# Antibody variants against a MarR family regulator

The target is a DNA-binding MarR family transcriptional regulator from Desulfovibrionaceae: MPAQYQIDRFRHFNRFYTNYLGLLGNSLYGSEVNLSEARVLFELDGRPGSPARDLAARLGLDKGYLSRMLKRFARHGWLEETPSPDDARVKELRLSHAGTLFMAGLHRAAAGQAEEALAHLAPRDRTRLLDAMATIESVLAR

The starting antibody Fv, with VH and VL each numbered sequentially: VH: QVQLVQSGAEVKKPGASVKVSCKAFGYIFTDADIHWVRQAPGQGLEWVGWIDPEDGKTRYAQKFQGRVTMTRDTSISTAYMELSRLRSDDTAVYYCARALFFGVPGLDSWGQGTMVTVSS VL: DIQMTQSPSSVSASVGDRVTIACQASQWVKYRLNWYQQRPGKAPQLLIYAAGILQSGVPSRFSGSGSGTDFTLTINSLQPEDFATYYCQQYDYYPTTFGGGTKLEIK

Predicted structure:
């Protein structure tokens, strides 16, 4: 059984880091999308042609919530739908031309935010931070 | 220090099968698809397919459908590609490469390659 | 399948030169195009994604441009380490396909 002080430290880190990343707001990187929406767009960017059910399953999203997001993306003109070559009743989703342009902007914004965050640190502290992040990933990935 | 380390070179006869391994280091194995790309001697790159290590879902290029099987063992962070009914035009270097699910949309880390030679 | 046509198939240039490599898709692929560098005997390395965004650690002398069907990779001040073969890749439709490659030879 973990000790209470260990639980408290873990929860403190979670509160700190979510605030640091700005994950509680409706605008990721100052963009038109929040974190959940960005995750869907990243998935469509990396795996063009995914059906909505695959997106929901992979991302652990409620189907109704995903449906509302996809409608918003369609209104922005970011989505294309095509019939699956394997089953014409299944619609494959991919980013439109405008959607791929938005994603290029989001990629640049994400890189810029990381650069800005790291630029404030001395080289030694950058190394310490990245090593700590790698440790967290290694320990929690199990 | 992302690294993909592949199994050693193979020499096979036509009609046999080959199974190539790809062990991942330095990142969360289930955060990326593992792609397989081959390169015949002196030729360009040809995509074979990908596997999602989290659930084992695969997608294969149509020309390999029915002859290729991609699997993984998440407990040792290793992906596999098996190609059956080998013929001489399957002689190539076979690469594994990752495509981060939440990251840049490209093959940003590659294994060293595995030479598969099919000769009688 | 989407055919990716690269030109030229090879080019010979001197250190300091500007080199331009073209890639043409047989159908519209939006911005979903990557460029890779492959040095002899080595695995490919990602240079550029989304048509024009440099991968981390790639020198600024590399640039990519284009969208739709016509794409360009440019090296503005060729260095000895740039001797390699360059491949474009579309990733808008499966199977993701690569160009035939452009071999850059340095005099």
């Amino acid at each position: 059984m973990p000790a209470q002080y260990q639980i408290d430290r873990f929860r403190h880190f979670n509160r700190f880091y979510t605030n640091y990343l700005g994950l509680l707001g409706n605008s990721l990187y100052g963009s038109e999308v929040n974190l959940s929406e960005a995750r869907v767009l990243f998935e469509l960017d990396g795996r063009p042609g995914s059906p909505a059910r695959d997106l929901a399953a992979r991302l652990g999203l409620d189907k109704g919530y995903l449906s509302r997001m996809l409608k918003r993306f369609a209104r922005h003109g970011w989505l294309e739908e095509t019939p699956s070559p394997d089953d014409a009743r299944v619609k494959e989703l991919r980013l439109s031309h405008a959607g791929t342009l938005f994603m290029a902007g989001l990629h640049r914004a994400a890189a810029g935010q990381a650069e800005e965050a790291l630029a404030h640190l001395a080289p030694r502290d950058r190394t310490r931070l990245l090593d700590a992040m790698a440790t967290i990933e290694s320990v929690l990935a199990r | 220090q992302v690294q993909l380390v592949q199994s050693g070179a193979e020499v096979k006869k036509p009609g046999a099968s080959v199974k190539v391994s790809c062990k991942a280091f330095g990142y969360i194995f289930t955060d990326a698809d593992i792609h397989w790309v081959r390169q015949a001697p002196g030729q360009g790159l040809e995509w074979v397919g990908w596997i999602d290590p989290e659930d084992g879902k695969t997608r294969y290029a149509q020309k390999f459908q029915g002859r290729v099987t991609m699997t993984r063992d998440t407990s040792i962070s290793t992906a596999y590609m098996e190609l059956s009914r080998l013929r001489s035009d399957d002689t190539a270097v076979y690469y594994c490469a990752r495509a981060l699910f939440f990251g840049v949309p490209g093959l940003d880390s590659w294994g060293q390659g595995t030479m598969v030679t099919v000769s009688s | 399948d989407i055919q990716m046509t690269q030109s030229p198939s090879s080019v010979s240039a001197s250190v300091g030169d500007r080199v331009t490599i073209a890639c043409q898709a047989s159908q519209w692929v939006k911005y979903r195009l990557n460029w890779y560098q492959q040095r002899p005997g080595k695995a490919p390395q990602l240079l550029i994604y989304a048509a024009g965004i440099l991968q981390s650690g790639v020198p600024s002398r590399f640039s990519g441009s284009g969208s739709g069907t016509d794409f360009t990779l440019t090296i503005n001040s060729l260095q000895p380490e740039d001797f390699a073969t360059y491949y474009c890749q579309q990733y808008d439709y499966y199977p993701t396909t690569f160009g035939g490659g452009t071999k850059l030879e340095i005099k």

All structures and outcomes here are predictions from a structural model, plausible but untested by experiment.

## CDR-L3 and the heavy-chain loops

Q: For the VL p.Tyr91Asn variant, altered in CDR-L3, what is the direction of any change in binding to the target?

A: Upward: binding is predicted to improve. VL Tyr91 only grazes target Asp45 and Pro48, and the smaller asparagine keeps just a faint contact with Pro48. No new interaction explains the gain, though the ring may have taken up room while contributing little. This variant becomes the running best.

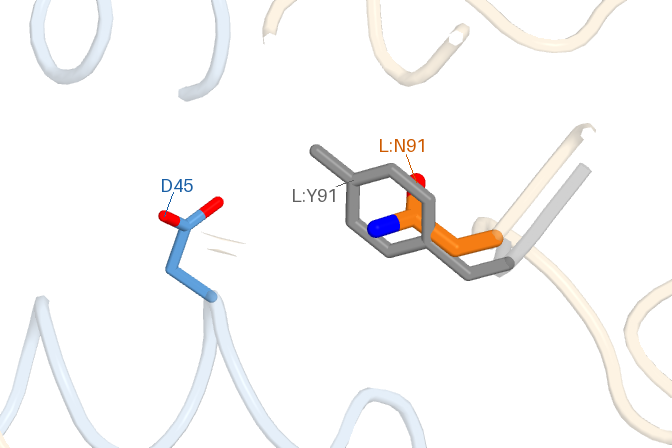
VL p.Tyr91Asn near target Asp45, with the old side chain in gray, the new one in orange and the target residue in blue. Here and below, any dashes link polar atoms that lie close in one sampled model; the text counts only contacts that most of the models share.

Q: I need a binder at least as good as the running best. Does VH p.Asp33Thr in CDR-H1, together with VL p.Asp92Ser in CDR-L3, clear that bar?

A: No, it is predicted to fall far short. In the running best, VH Asp33 forms a salt bridge with target Arg47, and VL Asp92 makes a backbone hydrogen bond to target Arg94. The variant cannot be placed reliably on the target, so its contacts are unknown. Removing negative charge beside two arginines is a plausible cause, but neither mutation can be blamed alone. Both aspartates stay.

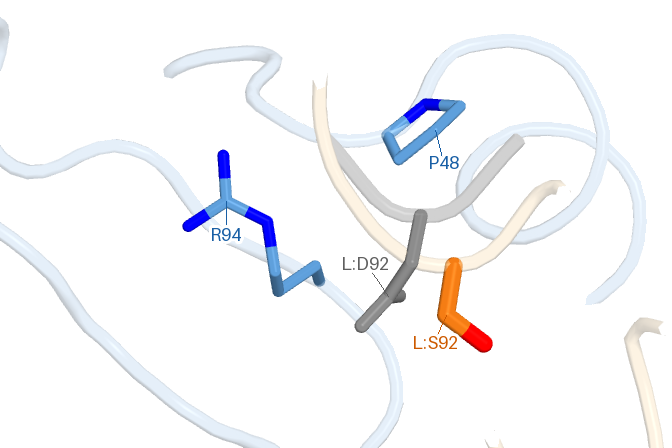
VL p.Asp92Ser with target Pro48 and Arg94.

Q: Relative to the running best, is a variant with VH p.Phe101Tyr and VH p.Pro105Arg, both in CDR-H3, a tighter or a looser binder?

A: Much looser, by prediction. VH Phe101 normally rests against target Glu43 and Leu59, and VH Pro105 against target Asp45 and His107. No dependable arrangement of the complex emerges after the change. Trading a compact, rigid proline for a long, charged arginine could unsettle the loop, although this trial cannot separate that from the tyrosine's effect. The pair is dropped.

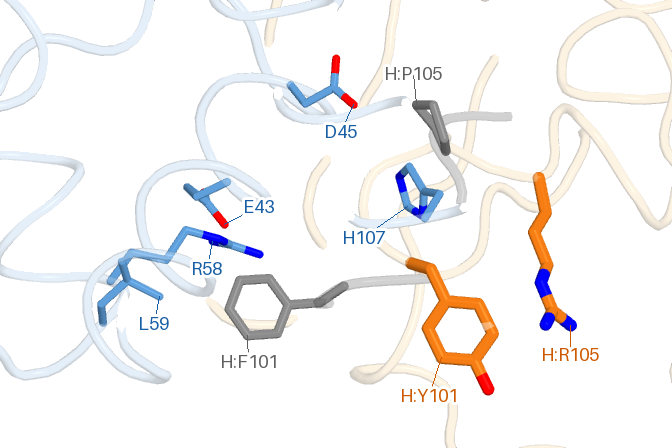
VH p.Phe101Tyr and VH p.Pro105Arg with target Glu43, Asp45, Arg58, Leu59 and His107.

## Around target Arg47 and Arg58

Q: How would binding shift if the binder took on VH p.Asp52Glu in CDR-H2?

A: It is expected to weaken sharply. VH Asp52 lies against target Arg47 and forms salt bridges with both it and target Arg58. Glutamate keeps the charge and adds only a methylene group, yet the model no longer settles on a binding position. This suggests that the arginines need the carboxylate at a particular reach, so charge alone is insufficient. Aspartate is retained.

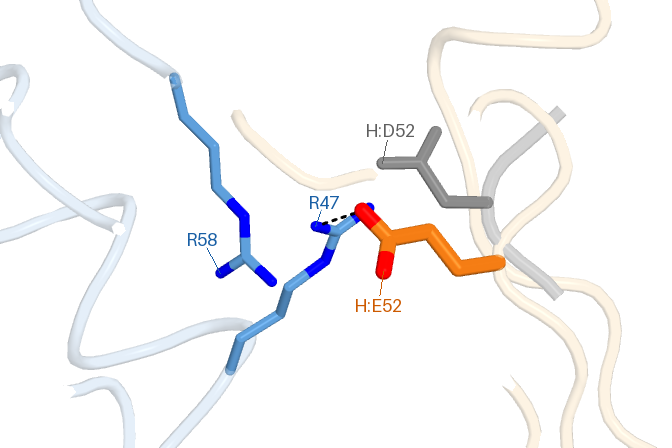
VH p.Asp52Glu with target Arg47 and Arg58.

Q: Would a variant with VH p.Asp33Tyr in CDR-H1 and VL p.Tyr94Trp in CDR-L3 be preferred over the running best for engaging the target?

A: No, the running best is predicted to bind better, and it stays. VL Trp94 sits against target Pro48, where tyrosine only brushed target Gly46, Arg47 and Pro48. VH Tyr33 still touches target Arg47 but gives up the salt bridge.

The neighbours rearrange too. VH Glu54 gains a salt bridge to target Arg47, while VH Trp50 and Asp52 stop packing against that arginine, and VH Asp52 loses its bridge to target Arg58. The disturbed network probably outweighs the added packing, though neither mutation is tested alone.

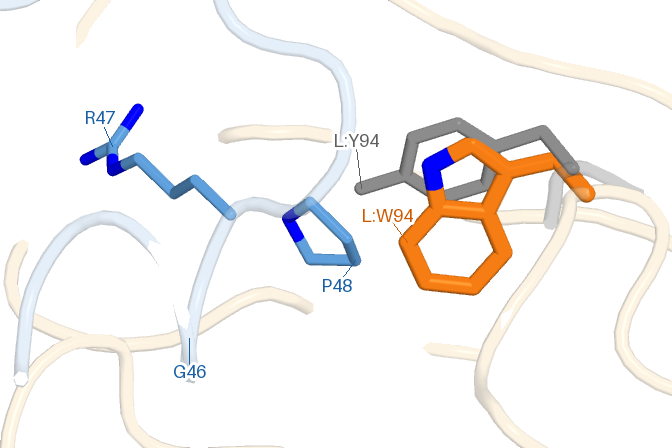
VL p.Tyr94Trp with target Gly46, Arg47 and Pro48.

## The CDR3 loops

Q: For the variant combining VH p.Pro105Thr and VL p.Tyr93Gly, which way does binding move, if at all?

A: Downward: predicted binding deteriorates greatly. The mutations remove the CDR-H3 proline that meets target Asp45 and His107 and the CDR-L3 ring that lies against target Arg94. The variant's placement is too uncertain to read new contacts from it. Lost packing and more flexible loops are reasonable explanations, with each mutation's share unknown. Neither is kept.

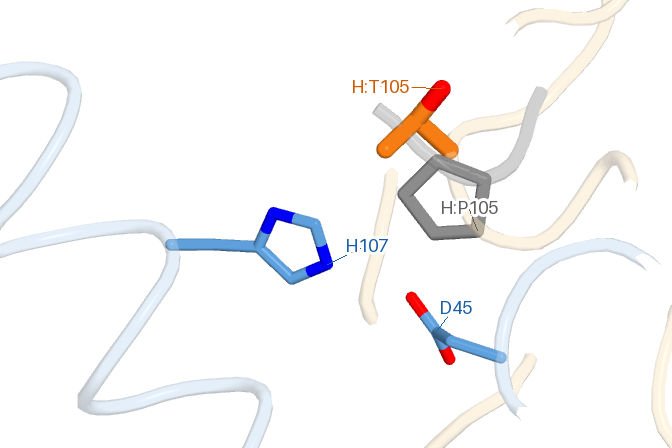
VH p.Pro105Thr, with the variant laid onto the earlier design's pose, beside target Asp45 and His107.

Q: Does VH p.Phe101Tyr on its own give a binder at least as good as the running best?

A: No, it falls short in the prediction. Phenylalanine packs against target Glu43 and Leu59, whereas tyrosine hydrogen-bonds to target Arg47 and Arg58 and leans on the latter. Elsewhere, VH Ile28 loses contact with target Glu137. In this design, the new hydrogen bonds apparently do not repay the lost packing, perhaps because polar groups must shed water to form them. Phenylalanine stays.

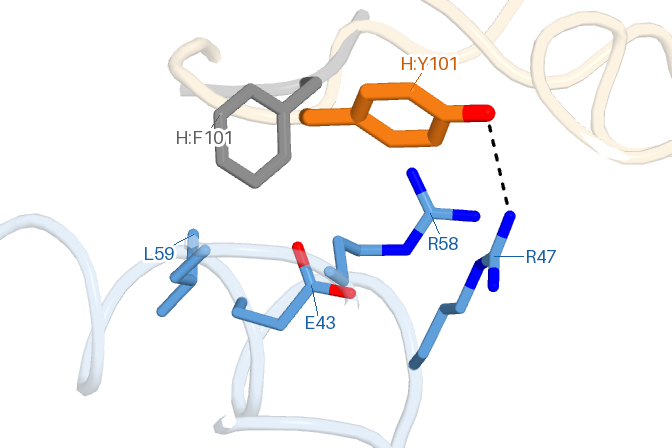
VH p.Phe101Tyr with target Glu43, Arg47, Arg58 and Leu59.

## CDR-L1 and CDR-H3 against the target helices

Q: Is the VL p.Tyr31Leu variant, altered in CDR-L1, a tighter or a looser binder than the running best?

A: Tighter, as modelled. VL Tyr31 contacts His97, Thr100 and Leu101 on a target helix. Leucine keeps the Thr100 and Leu101 contacts and lets go of His97. A smaller aliphatic side chain may fit the nonpolar surface of those two residues better, even though it touches less of the helix. The mutation joins VL Asn91 in the running best.

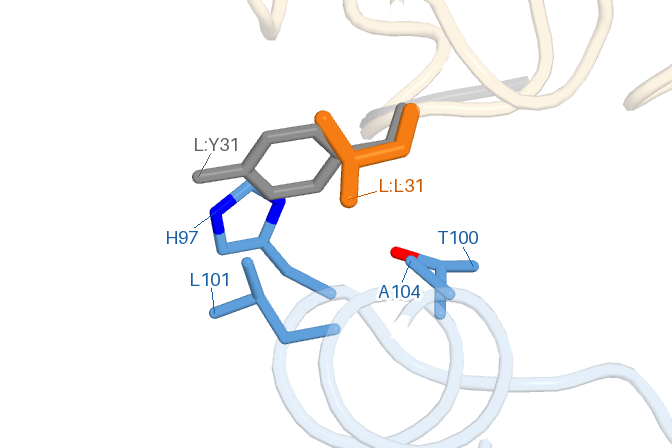
VL p.Tyr31Leu with target His97, Thr100, Leu101 and Ala104.

Q: How would binding shift with VH p.Ala99Gln in CDR-H3 and VL p.Arg32Gln in CDR-L1?

A: It is predicted to strengthen. VH Ala99 has no consistent contact with the target, whereas glutamine reaches target Gly46, packing against it and hydrogen-bonding to its backbone. Glycine's lack of a side chain leaves that backbone accessible to an amide.

VL Arg32 makes a salt bridge and a backbone hydrogen bond with target Asp45, and presses on target Asp45, Pro48 and Thr100. Its replacement hydrogen-bonds to Asp45 and keeps the Thr100 contact, while VL Tyr94 now settles against target Pro48. The new contacts seem to more than offset the lost salt bridge, but the credit belongs to the pair. Both glutamines enter the running best.

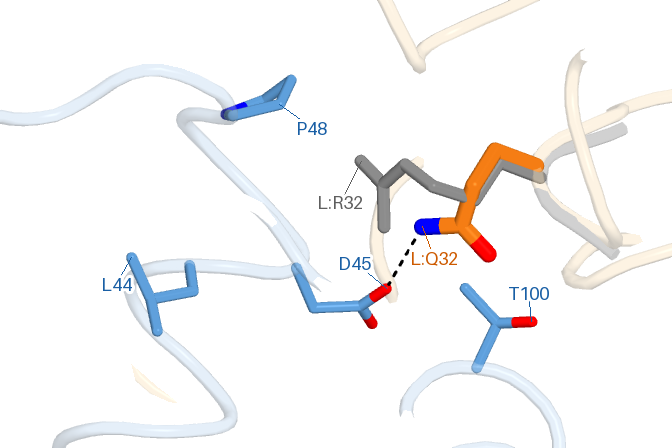
VL p.Arg32Gln with target Leu44, Asp45, Pro48 and Thr100.

Q: Would VH p.Phe102Tyr in CDR-H3, combined with VL p.Leu31Ile, be preferred over the running best?

A: No; their predicted binding is about the same. VL Ile31 meets target Thr100 and Leu101 as leucine does. VH Phe102 covers target Leu35, Ala38, Arg39 and Phe42, a largely nonpolar patch, while tyrosine retains only Arg39 and Phe42. Both mutations may be tolerated, or their effects may cancel. The running best is unchanged.

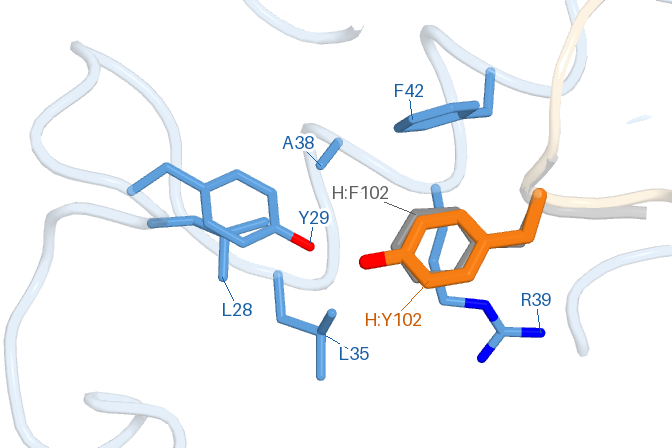
VH p.Phe102Tyr with target residues including Leu35, Ala38, Arg39 and Phe42.

Q: For VL p.Leu31Tyr, which restores the starting residue, what is the direction of any change in binding?

A: Downward: computed binding deteriorates. Tyrosine regains target His97 alongside Thr100 and Leu101, but VL Tyr94 loses its packing against target Pro48. Leucine thus comes out ahead both with and without the two glutamines, which supports the idea that the aromatic ring is a poorer fit here. Leucine stays.

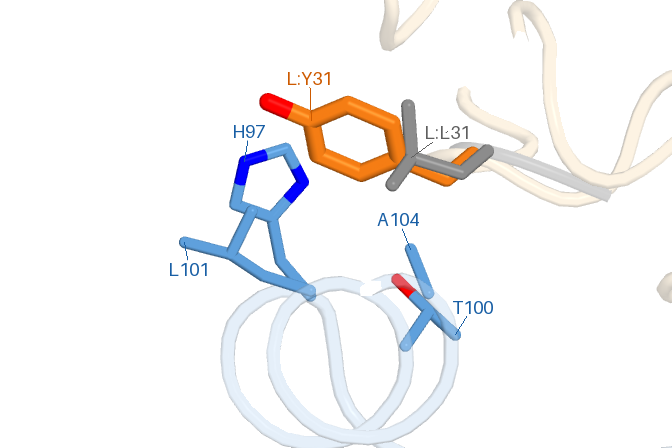
VL p.Leu31Tyr with target His97, Thr100, Leu101 and Ala104.

Q: With VL Leu31 and both glutamines now present, does VH p.Phe101Tyr at least equal the running best?

A: Yes, it roughly matches it in the prediction. This time tyrosine keeps the contact with target Leu59, gives up target Glu43 and hydrogen-bonds to target Arg39. Holding on to Leu59 may be why it costs less than before, so a mutation's effect can depend on the surrounding design. With no clear gain, phenylalanine is kept.

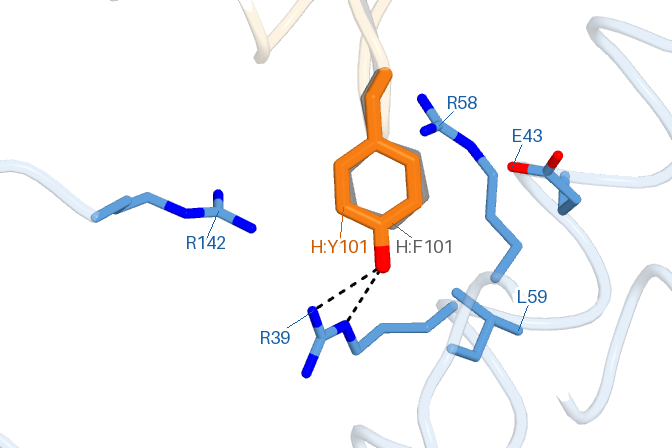
VH p.Phe101Tyr with target residues including Arg39, Glu43, Arg58 and Leu59.

## Beside target Pro48

Q: Does VH p.Arg59Tyr in CDR-H2, together with VL p.Asn91Trp in CDR-L3, make a tighter or a looser binder than the running best?

A: A far looser one, the model predicts. VH Arg59 skims target Pro48, and tyrosine there finds no lasting contact. VL Trp91, like asparagine, only grazes target Asp45, Gly46 and Pro48. The clearer losses lie elsewhere: packing disappears between VH Gln99 and target Gly46, VH Phe102 and target Ala38, and VL Tyr94 and target Pro48.

A bulky ring at VL position 91 may displace its neighbours, which would agree with the first trial, but the VH mutation could also contribute. Both are discarded.

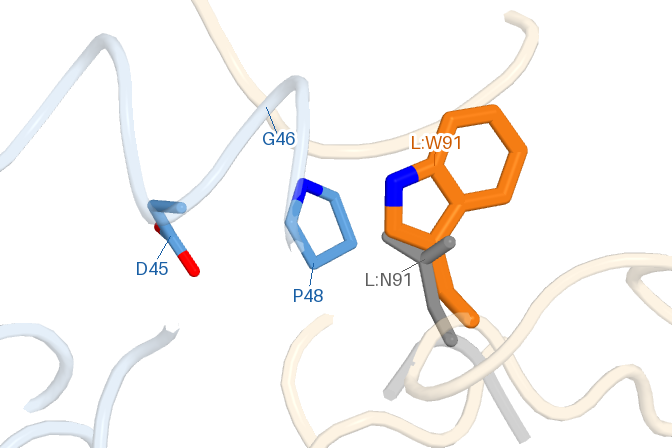
VL p.Asn91Trp with target Asp45, Gly46 and Pro48.

## Around target His107

Q: How would binding shift if the binder took on VL p.Ile53Trp in CDR-L2?

A: It is expected to weaken greatly. VL Ile53 fits against Ala104, His107 and Arg108 on a target helix. Tryptophan keeps Ala104 and Arg108 but loses His107. That alone hardly explains so large a drop, though a broad, flat ring may sit poorly where a compact, branched side chain fits. Isoleucine remains.

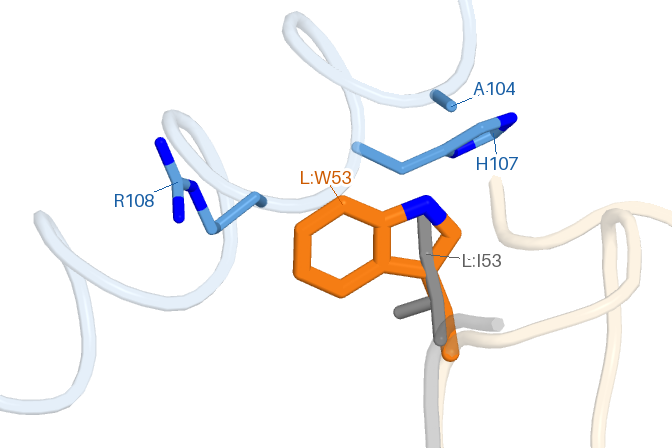
VL p.Ile53Trp with target Ala104, His107 and Arg108.

Q: Would the VH p.Val104Pro variant, altered in CDR-H3, be preferred over the running best?

A: No; neither is predicted to bind appreciably better. Valine and proline both make only glancing contact with target His107. The neighbouring VH Pro105 stops packing against that histidine at no evident cost, suggesting that this particular contact is dispensable here. Valine is kept.

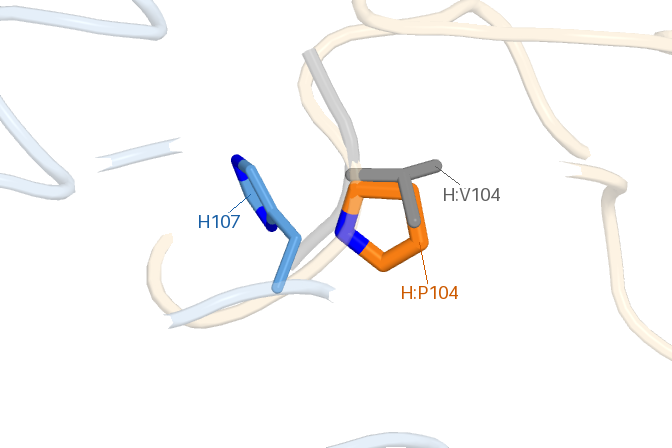
VH p.Val104Pro with target His107.

## The whole interface

The overall best design carries VH p.Ala99Gln, VL p.Tyr31Leu, VL p.Arg32Gln and VL p.Tyr91Asn. It is predicted to bind far better than the starting design, and its interface is modelled with confidence.

Its sequence is: VH: QVQLVQSGAEVKKPGASVKVSCKAFGYIFTDADIHWVRQAPGQGLEWVGWIDPEDGKTRYAQKFQGRVTMTRDTSISTAYMELSRLRSDDTAVYYCARQLFFGVPGLDSWGQGTMVTVSS VL: DIQMTQSPSSVSASVGDRVTIACQASQWVKLQLNWYQQRPGKAPQLLIYAAGILQSGVPSRFSGSGSGTDFTLTINSLQPEDFATYYCQQNDYYPTTFGGGTKLEIK

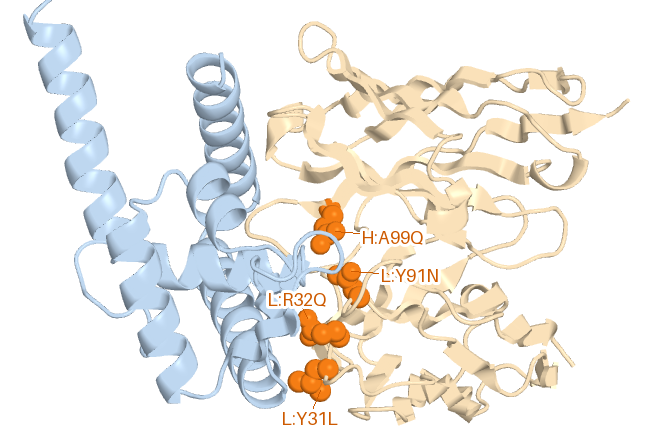
The whole final complex, with the target in pale blue, the binder in pale orange and the side chains that differ from the start as orange spheres.

The predictions favor a binder that meets target Arg47 and Arg58 with short acidic side chains: VH Asp33 pairs with the first and VH Asp52 with both, while VH Trp50 lies against Arg47. Further salt bridges join VH Lys57 to target Asp54 and VL Lys30 to target Glu80, although no trial tests them.

Against the target helices, they favor nonpolar side chains of fitting size: phenylalanines at VH positions 101 and 102, leucine at VL 31 and isoleucine at VL 53. Tyrosine in place of either phenylalanine at best breaks even. Near target Asp45 to Pro48, they favor neutral amides, namely VL Asn91 and the pair of VH Gln99 and VL Gln32.

The changes to avoid are lengthening VH Asp52 and placing large rings at VL 31, VL 53 or VL 91. It also seems prudent to keep VH Asp33, VH Pro105, VL Asp92 and VL Tyr93, since every variant that replaces one of them has weaker predicted binding, though always alongside a second mutation.